# Antibody substitutions against a ribbon-helix-helix protein

The target is a ribbon-helix-helix domain-containing protein from Alphaproteobacteria: MTKLVNKVLFINNRRTSMRLCLTEWKLVDEICKNEHIARNDFIELIENSNSSGLGLTYYTRLFVMLYFYNKSPLGRIKTRRHGIGCQSFVSEIITEMSSSHAA

The starting antibody Fv is: VH: QVQLQQSGAELVKPGASVKLSCTPSGFISNNPYIQWVKQRPEQGLEWIGRILLSPGQIKYDPKFQGKATITADTSSNTAYLQLSSLTSEDTAVYYCASERFLGYQPVGMEYWGQGTTVTVSS VL: DIEMTQSPSSLGVSVGEKVTMSCKSSQNLDIDDDEDIELAWYQQKPGQSPKLLIYWASTRASGVPDRFTGTGSGTDFTLTISSVKAEDLAVYYCQQDLFGLPTFGAGTKLELK

A model of the two together, with the target as the first chain:
Amino acid sequence: MTKLVNKVLFINNRRTSMRLCLTEWKLVDEICKNEHIARNDFIELIENSNSSGLGLTYYTRLFVMLYFYNKSPLGRIKTRRHGIGCQSFVSEIITEMSSSHAA
Amino acid sequence: QVQLQQSGAELVKPGASVKLSCTPSGFISNNPYIQWVKQRPEQGLEWIGRILLSPGQIKYDPKFQGKATITADTSSNTAYLQLSSLTSEDTAVYYCASERFLGYQPVGMEYWGQGTTVTVSS
Amino acid sequence: DIEMTQSPSSLGVSVGEKVTMSCKSSQNLDIDDDEDIELAWYQQKPGQSPKLLIYWASTRASGVPDRFTGTGSGTDFTLTISSVKAEDLAVYYCQQDLFGLPTFGAGTKLELK
Repeated sequence: MTKLVNKVLFINNRRTSMRLCLTEWKLVDEICKNEHIARNDFIELIENSNSSGLGLTYYTRLFVMLYFYNKSPLGRIKTRRHGIGCQSFVSEIITEMSSSHAA
Repeated sequence: QVQLQQSGAELVKPGASVKLSCTPSGFISNNPYIQWVKQRPEQGLEWIGRILLSPGQIKYDPKFQGKATITADTSSNTAYLQLSSLTSEDTAVYYCASERFLGYQPVGMEYWGQGTTVTVSS
Repeated sequence: DIEMTQSPSSLGVSVGEKVTMSCKSSQNLDIDDDEDIELAWYQQKPGQSPKLLIYWASTRASGVPDRFTGTGSGTDFTLTISSVKAEDLAVYYCQQDLFGLPTFGAGTKLELK
């Protein structure tokens, strides 16, 4: 559950790695399954939205927490979409994260 | 069952541009990938690029940057591949394809369109 | 850019024969022991679109007969047809997708002798 796992990623035209707990990787992979996004593309989206000055690992953890919070009855972002061009749940969470750091 | 319907054959002159379409039918996930693959006559498959529809992330094979432009239109539920500055090297069949997800990782390109033949001739 | 090298380029066979064909990557595709290997095999019959046969190196796609077997790891991968049927005459392509930038091999053409 708490074992640290290093995974190699290729994002924004560079090879890098990220270390999360096994449980955190399982949550990342659950998001990717639910939203039909490959892991590299998911982490790249998070990196590209990060204007906060926080490290990529920390920003990814924040996304994971907000994702599951907003899947719960307490969440405020409830939009699920179908078809090409609909704004995704992932995109809405990224927008929320970016807006709160701009304040 | 996902089906990918592609636009009809194109006969075009060198230097022109062409825009190909790919329209999925059936249930597609909220965030489908649409991939584009080139096959020149009697040659192999070359990946051109893909679009992740929301938020619209696009990736290209480097050798197609500047040649290919991938877009999508939400109102028509259609993905597009535009090819510019056509030469004889662009004469090929162009396929669109989509991935199926099983578990936590996508499988390969399980759904393929019928292909669109582009012929560039003077 | 990960280069995929397939051999042989063509292969003559008789119906019922066991066939193997090779796919080698320029980089190790098996870089994470906890992950499925992003290696797929496609079949393309004359005049048709490609068809996914094998994904994750060894998993058969839906509807693919069990005479098709994918094996391998690291940089070396093999597609085996245990008993070739006439309907198996096609070009077979391998494809890697390790980092979301797929590349295809040049293909192996399977022909009747």

Antibody residues carry HC or LC for heavy or light chain and are numbered sequentially along each chain; residues without a prefix are the target's. The site spans a helical region from Asp29 to Leu45, a strand around Val8, and the stretch from His82 to Ser91. All structures and outcomes here are computed, not measured.

## HC Ser54Ile and LC Leu101Val

HC Ser54, in CDR-H2, hydrogen-bonds to Ser88 and Ser91, while LC Leu101, in CDR-L3, rests on Phe10. Together, the substitutions seem not to matter for predicted binding, and neither is kept. The isoleucine lies along Gly85 to Ser88, and the shorter valine loses Phe10. The new packing may offset the lost contacts.

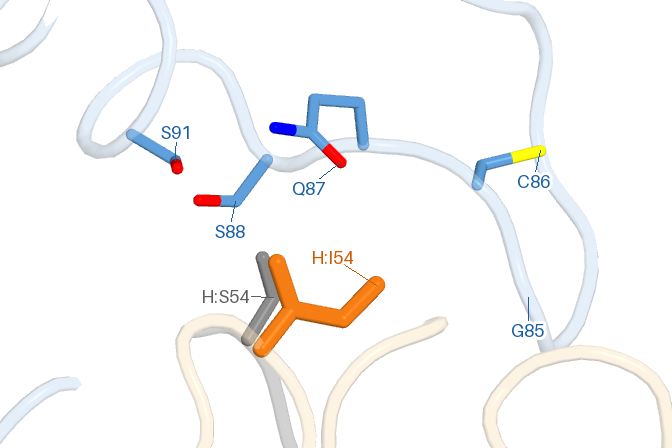
HC Ser54Ile with Gly85 to Ser88 and Ser91, showing the old side chain in gray, the new in orange and target residues in blue. In every panel, a dashed line is a polar contact in that particular model; the text goes by what most predictions agree on, which may be fewer bonds.

## HC Lys59Ser

HC Lys59, in CDR-H2, forms salt bridges with Asp41 and Glu44. With serine there, the predicted hold on the target loosens, so lysine stays. The variant cannot be placed reliably on the target. Serine is short and neutral, so the likely cost is the positive charge that complemented this acidic patch.

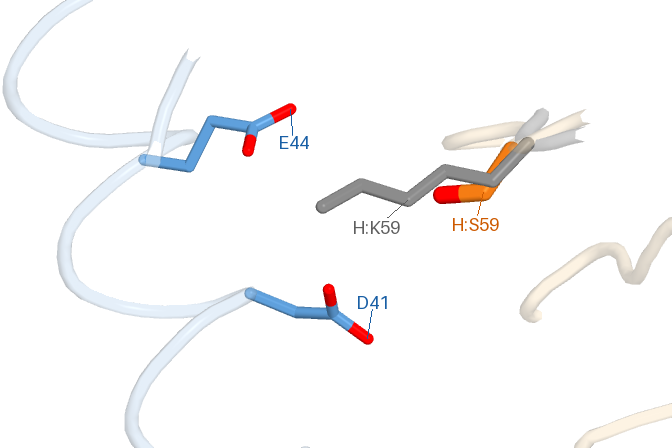
HC Lys59Ser with Asp41 and Glu44.

## HC Arg50Leu and HC Tyr104Glu

HC Arg50, in CDR-H2, pairs with Asp41, and HC Tyr104, in CDR-H3, leans against Asp29. Compared with the running best, this design produces far looser predicted binding and is dropped. Its position on the target is uncertain. Leucine cannot form the salt bridge, and glutamate may repel Asp29; either or both could be responsible.

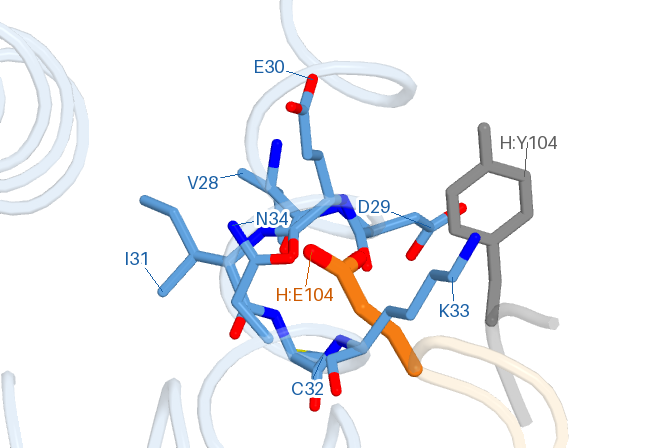
HC Tyr104Glu laid onto the earlier design's pose, with Val28 to Asn34.

## LC Phe99Thr

LC Phe99, in CDR-L3, sits against Val8 and Phe10. Threonine appears favorable to predicted binding, and this design becomes the running best. It retains Phe10, which LC Leu98 now touches in place of LC Leu101. LC Asp32 gains a hydrogen bond to the Val8 backbone, and LC Asp34 takes over its salt bridge to Lys7. The smaller side chain probably lets the light-chain loops settle against the strand.

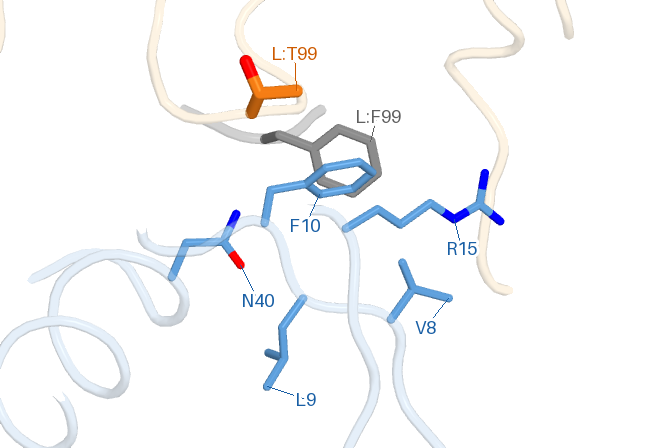
LC Phe99Thr with Val8, Leu9, Phe10, Arg15 and Asn40.

## HC Arg50Asn and LC Asp32Pro

HC Arg50 bridges to Asp41, and LC Asp32, in CDR-L1, bonds to the Val8 backbone. The predicted verdict is a severely impaired binder, which is set aside. Asparagine finds no lasting partner, proline only grazes Arg15, and heavy-chain contacts with Ile84 and Cys86 fall away. Both designs lacking HC Arg50 fare badly, suggesting that its charge matters, although neither changes it alone.

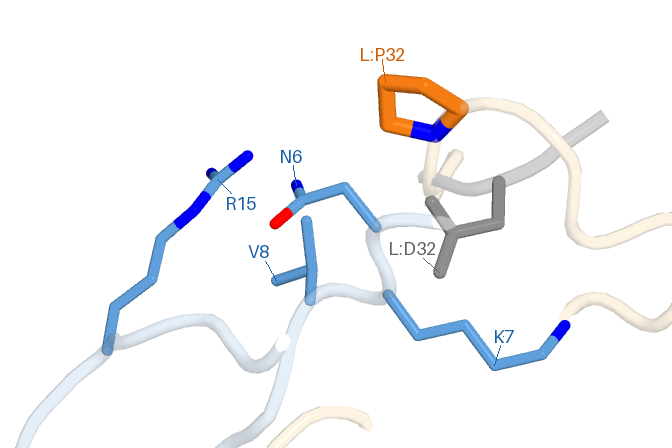
LC Asp32Pro with Asn6, Lys7, Val8 and Arg15.

## HC Tyr33Val and HC Phe101Leu

HC Tyr33, in CDR-H1, lies against Asp41 and hydrogen-bonds to it and to the Ala38 backbone. HC Phe101, in CDR-H3, covers His36 and Ile37. The pair seems to hurt predicted binding and is not kept. Leucine preserves the ring's contacts and adds Ala38, but valine makes no consistent contact, and LC Asp32 loses its bond to Val8. The missing tyrosine hydroxyl is the likelier cause.

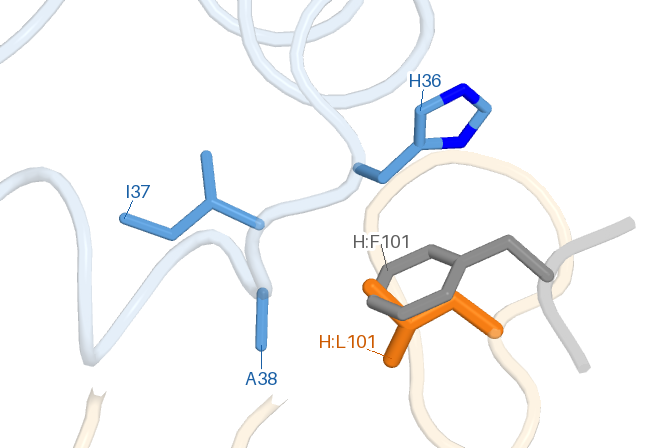
HC Phe101Leu with His36, Ile37 and Ala38.

## HC Leu53Ile and HC Ser54Lys

In CDR-H2, HC Leu53 touches Ile84 and Gly85, and HC Ser54 bonds to the Ser88 backbone. With both replaced, the modelled hold is essentially unchanged, and the running best stands. Isoleucine loses touch with the target, lysine lies against Cys86, and other contacts with Ile84 and Cys86 disappear. This target loop appears to tolerate several arrangements.

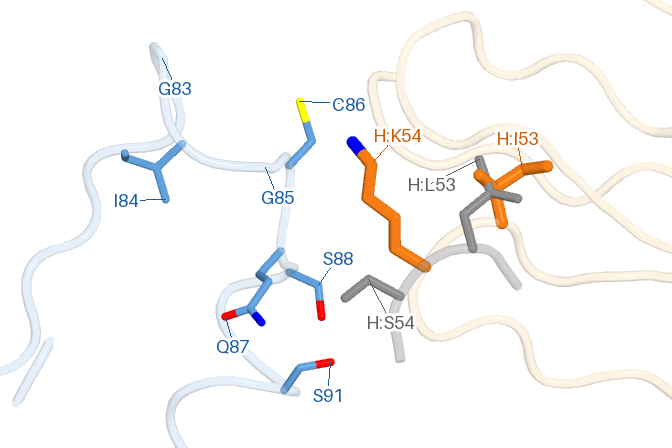
HC Leu53Ile and HC Ser54Lys with Gly83 to Ser88 and Ser91.

## HC Gln57Gly and LC Asp32Asn

HC Gln57, in CDR-H2, rests on Asp41 and Leu45, while LC Asp32 bonds to the Val8 backbone. The combination produces tighter predicted binding than the running best and replaces it. Glycine gives up the glutamine's contacts. Asparagine keeps the backbone bond and nestles against Lys7 and Val8, and HC Asn31 gains a bond to the Gly85 backbone. A neutral amide may suit the strand edge, or glycine may relax CDR-H2; the two effects cannot be separated.

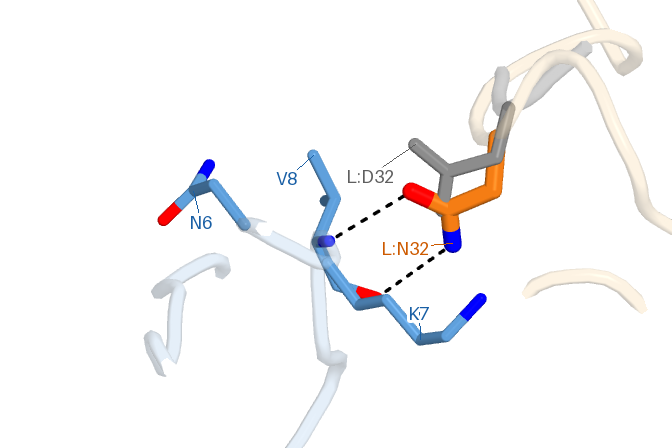
LC Asp32Asn with Asn6, Lys7 and Val8.

## HC Asn30Thr and HC Pro55Ile

HC Asn30, in CDR-H1, hydrogen-bonds to His82 and, backbone to backbone, to Gly83. HC Pro55, in CDR-H2, touches Leu45 and Val90. The pair seems inconsequential for predicted binding and is left behind. Threonine shifts to Glu35 and His36, isoleucine adds Ile37, and HC Asn31 loses its bond to Gly85. This looks like an even exchange of contacts.

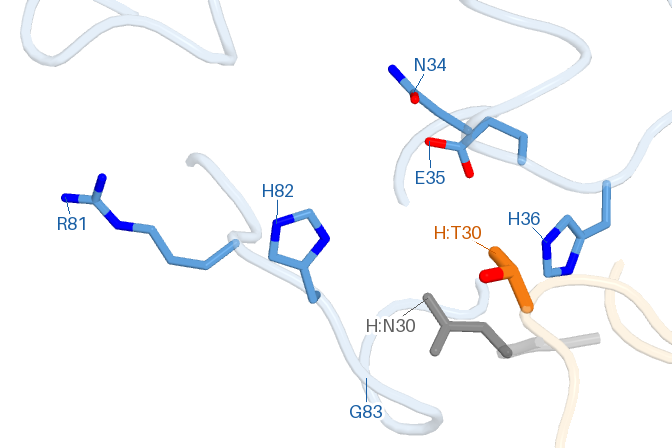
HC Asn30Thr with Asn34 to His36 and Arg81 to Gly83.

## HC Tyr33Met and LC Leu101Thr

HC Tyr33 lies against Ile37 and Asp41 and bonds to Asp41 and the Ala38 backbone, whereas LC Leu101 merely brushes Asn13. This variant is predicted to be a much poorer binder and is discarded. Neither new side chain holds a contact. Since the leucine touched so little, suspicion falls on losing the tyrosine: methionine, like valine, cannot reproduce its hydroxyl's hydrogen bonds.

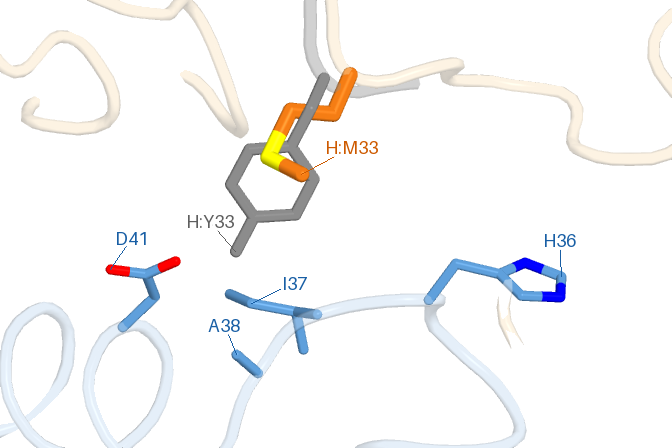
HC Tyr33Met with His36, Ile37, Ala38 and Asp41.

## HC Pro55Val

HC Pro55 sits against Leu45 and Val90. Valine seems to make little difference to predicted binding, so proline remains. The new side chain touches only Leu45, and the CDR-H1 hydrogen bonds to His82, Gly83 and Gly85 vanish. Those bonds may therefore contribute little overall.

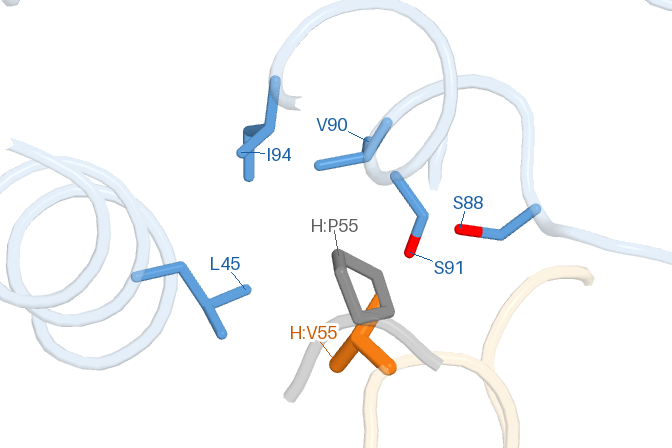
HC Pro55Val with Leu45, Ser88, Val90, Ser91 and Ile94.

## HC Asn31Arg and HC Phe101Ile

HC Asn31, in CDR-H1, bonds to the Gly85 backbone, and HC Phe101 covers His36 and Ile37. With these substitutions the predicted hold tightens, giving a new running best. Arginine has no settled partner, while isoleucine keeps the ring's contacts and adds Ala38. HC Asn30 leaves His82 to join HC Pro32 against His36, and HC Gly103 forms a backbone hydrogen bond with Lys33. The loops may fit the helical region better, though neither substitution can take sole credit.

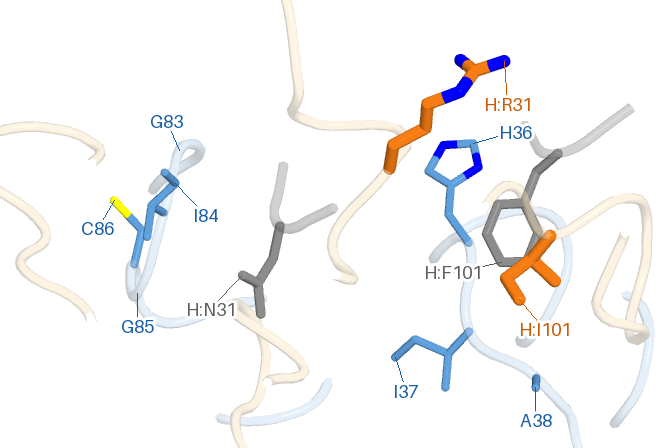
HC Asn31Arg and HC Phe101Ile with His36 to Ala38 and Gly83 to Cys86.

## HC Pro106Arg

HC Pro106, in CDR-H3, touches Ala38. Against the running best, arginine produces equivalent predicted binding and is not adopted. It keeps Ala38 and adds a salt bridge to Asp41. That carboxylate already pairs with HC Arg50 and HC Lys59, so further charge may offer little.

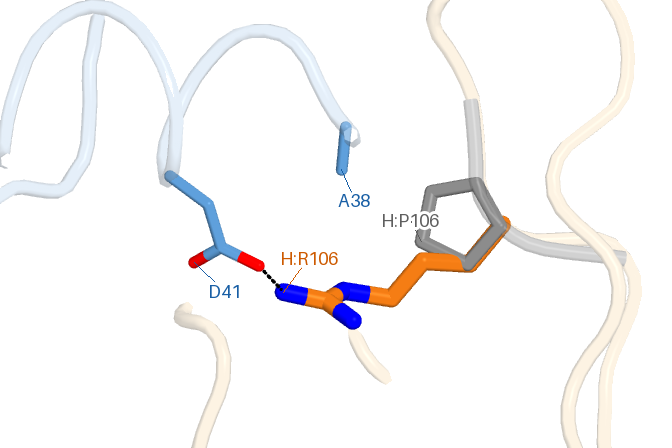
HC Pro106Arg with Ala38 and Asp41.

## HC Pro55Val and LC Gly100Asn

HC Pro55 now touches Ile37, Leu45, Val90 and Ser91, while LC Gly100, in CDR-L3, has no regular contact. The pair appears neutral for predicted binding and is not retained. Valine keeps only Leu45. Asparagine meets Asn40 and bonds to Asp41, but HC Lys59 loses its bridge to Asp41, so gains and losses may cancel.

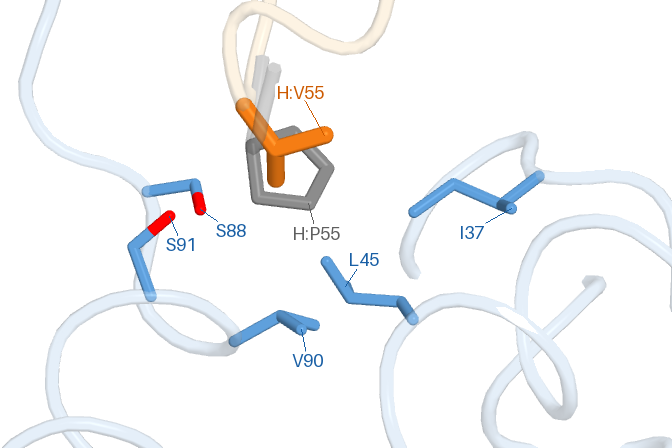
HC Pro55Val with Ile37, Leu45, Ser88, Val90 and Ser91.

## HC Leu52Ile

HC Leu52, in CDR-H2, only skims Ile37 and Leu45. The prediction is an equivalent binder, so leucine stays. Isoleucine presses against Ile37 and Asp41, while HC Pro55 loses Ser91 and HC Pro106 loses Ala38. The altered branching seems simply to redistribute the packing.

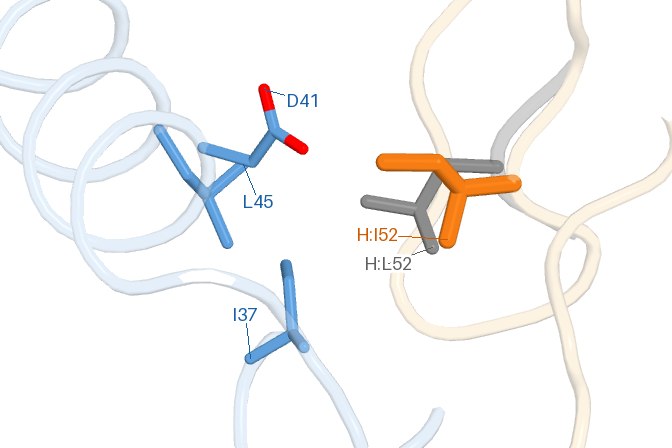
HC Leu52Ile with Ile37, Asp41 and Leu45.

## HC Pro55Val in the current background

HC Pro55 again starts against Ile37, Leu45, Val90 and Ser91. Valine alone seems not to affect predicted binding and is not kept. It retains Leu45, and the HC Ser54 backbone gains a bond to Ser88. Proline, valine and isoleucine all reach Leu45, which may be enough here.

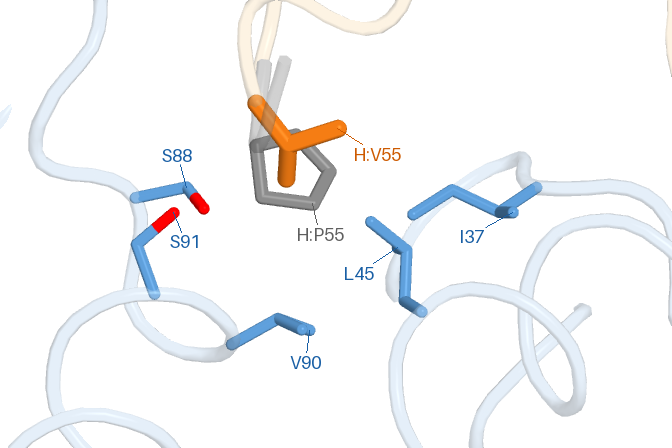
HC Pro55Val with Ile37, Leu45, Ser88, Val90 and Ser91.

## What this target wants from a binder

The overall best design carries HC Asn31Arg, HC Gln57Gly, HC Phe101Ile, LC Asp32Asn and LC Phe99Thr. It is predicted to bind far better than the start, with a confidently modelled interface.

Its sequence is: VH: QVQLQQSGAELVKPGASVKLSCTPSGFISNRPYIQWVKQRPEQGLEWIGRILLSPGGIKYDPKFQGKATITADTSSNTAYLQLSSLTSEDTAVYYCASERILGYQPVGMEYWGQGTTVTVSS VL: DIEMTQSPSSLGVSVGEKVTMSCKSSQNLDINDDEDIELAWYQQKPGQSPKLLIYWASTRASGVPDRFTGTGSGTDFTLTISSVKAEDLAVYYCQQDLTGLPTFGAGTKLELK

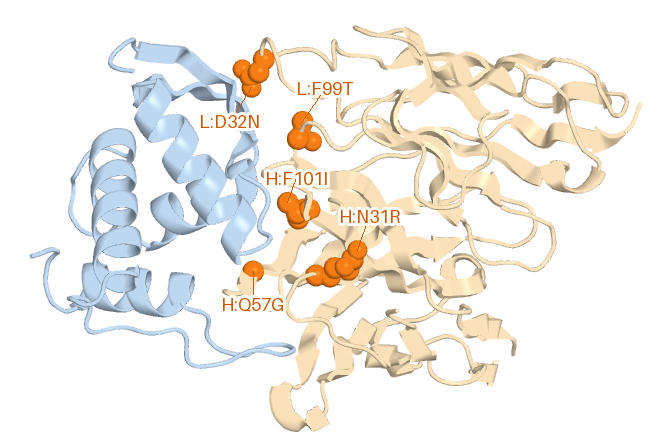
The whole final complex, with the target pale blue, the binder pale orange and side chains that differ from the start as orange spheres.

The predictions favor a polar core around Asp41 and Glu44: long, positive side chains at HC 50 and HC 59, and tyrosine at HC 33 to bond with Asp41 and the Ala38 backbone. Only HC Lys59 is tested alone, but every design replacing one of these residues fares worse.

Around that core, they favor hydrophobic cover for His36 to Ala38, supplied by HC Ile101, with HC Tyr104 against Asp29, Cys32 and Arg39. On the strand, they favor the smaller threonine at LC 99 beside Phe10, the only gain traced to a single substitution, and a side chain at LC 32 that bonds to the Val8 backbone. LC Glu35, never varied, pairs with Lys7 and Arg39. HC 52 to 55 tolerate the substitutions tried.

The predictions argue against stripping Asp41 of its partners and, less certainly, against an acid beside Asp29 or proline at LC 32. Adding further partners for Asp41 brings no predicted gain.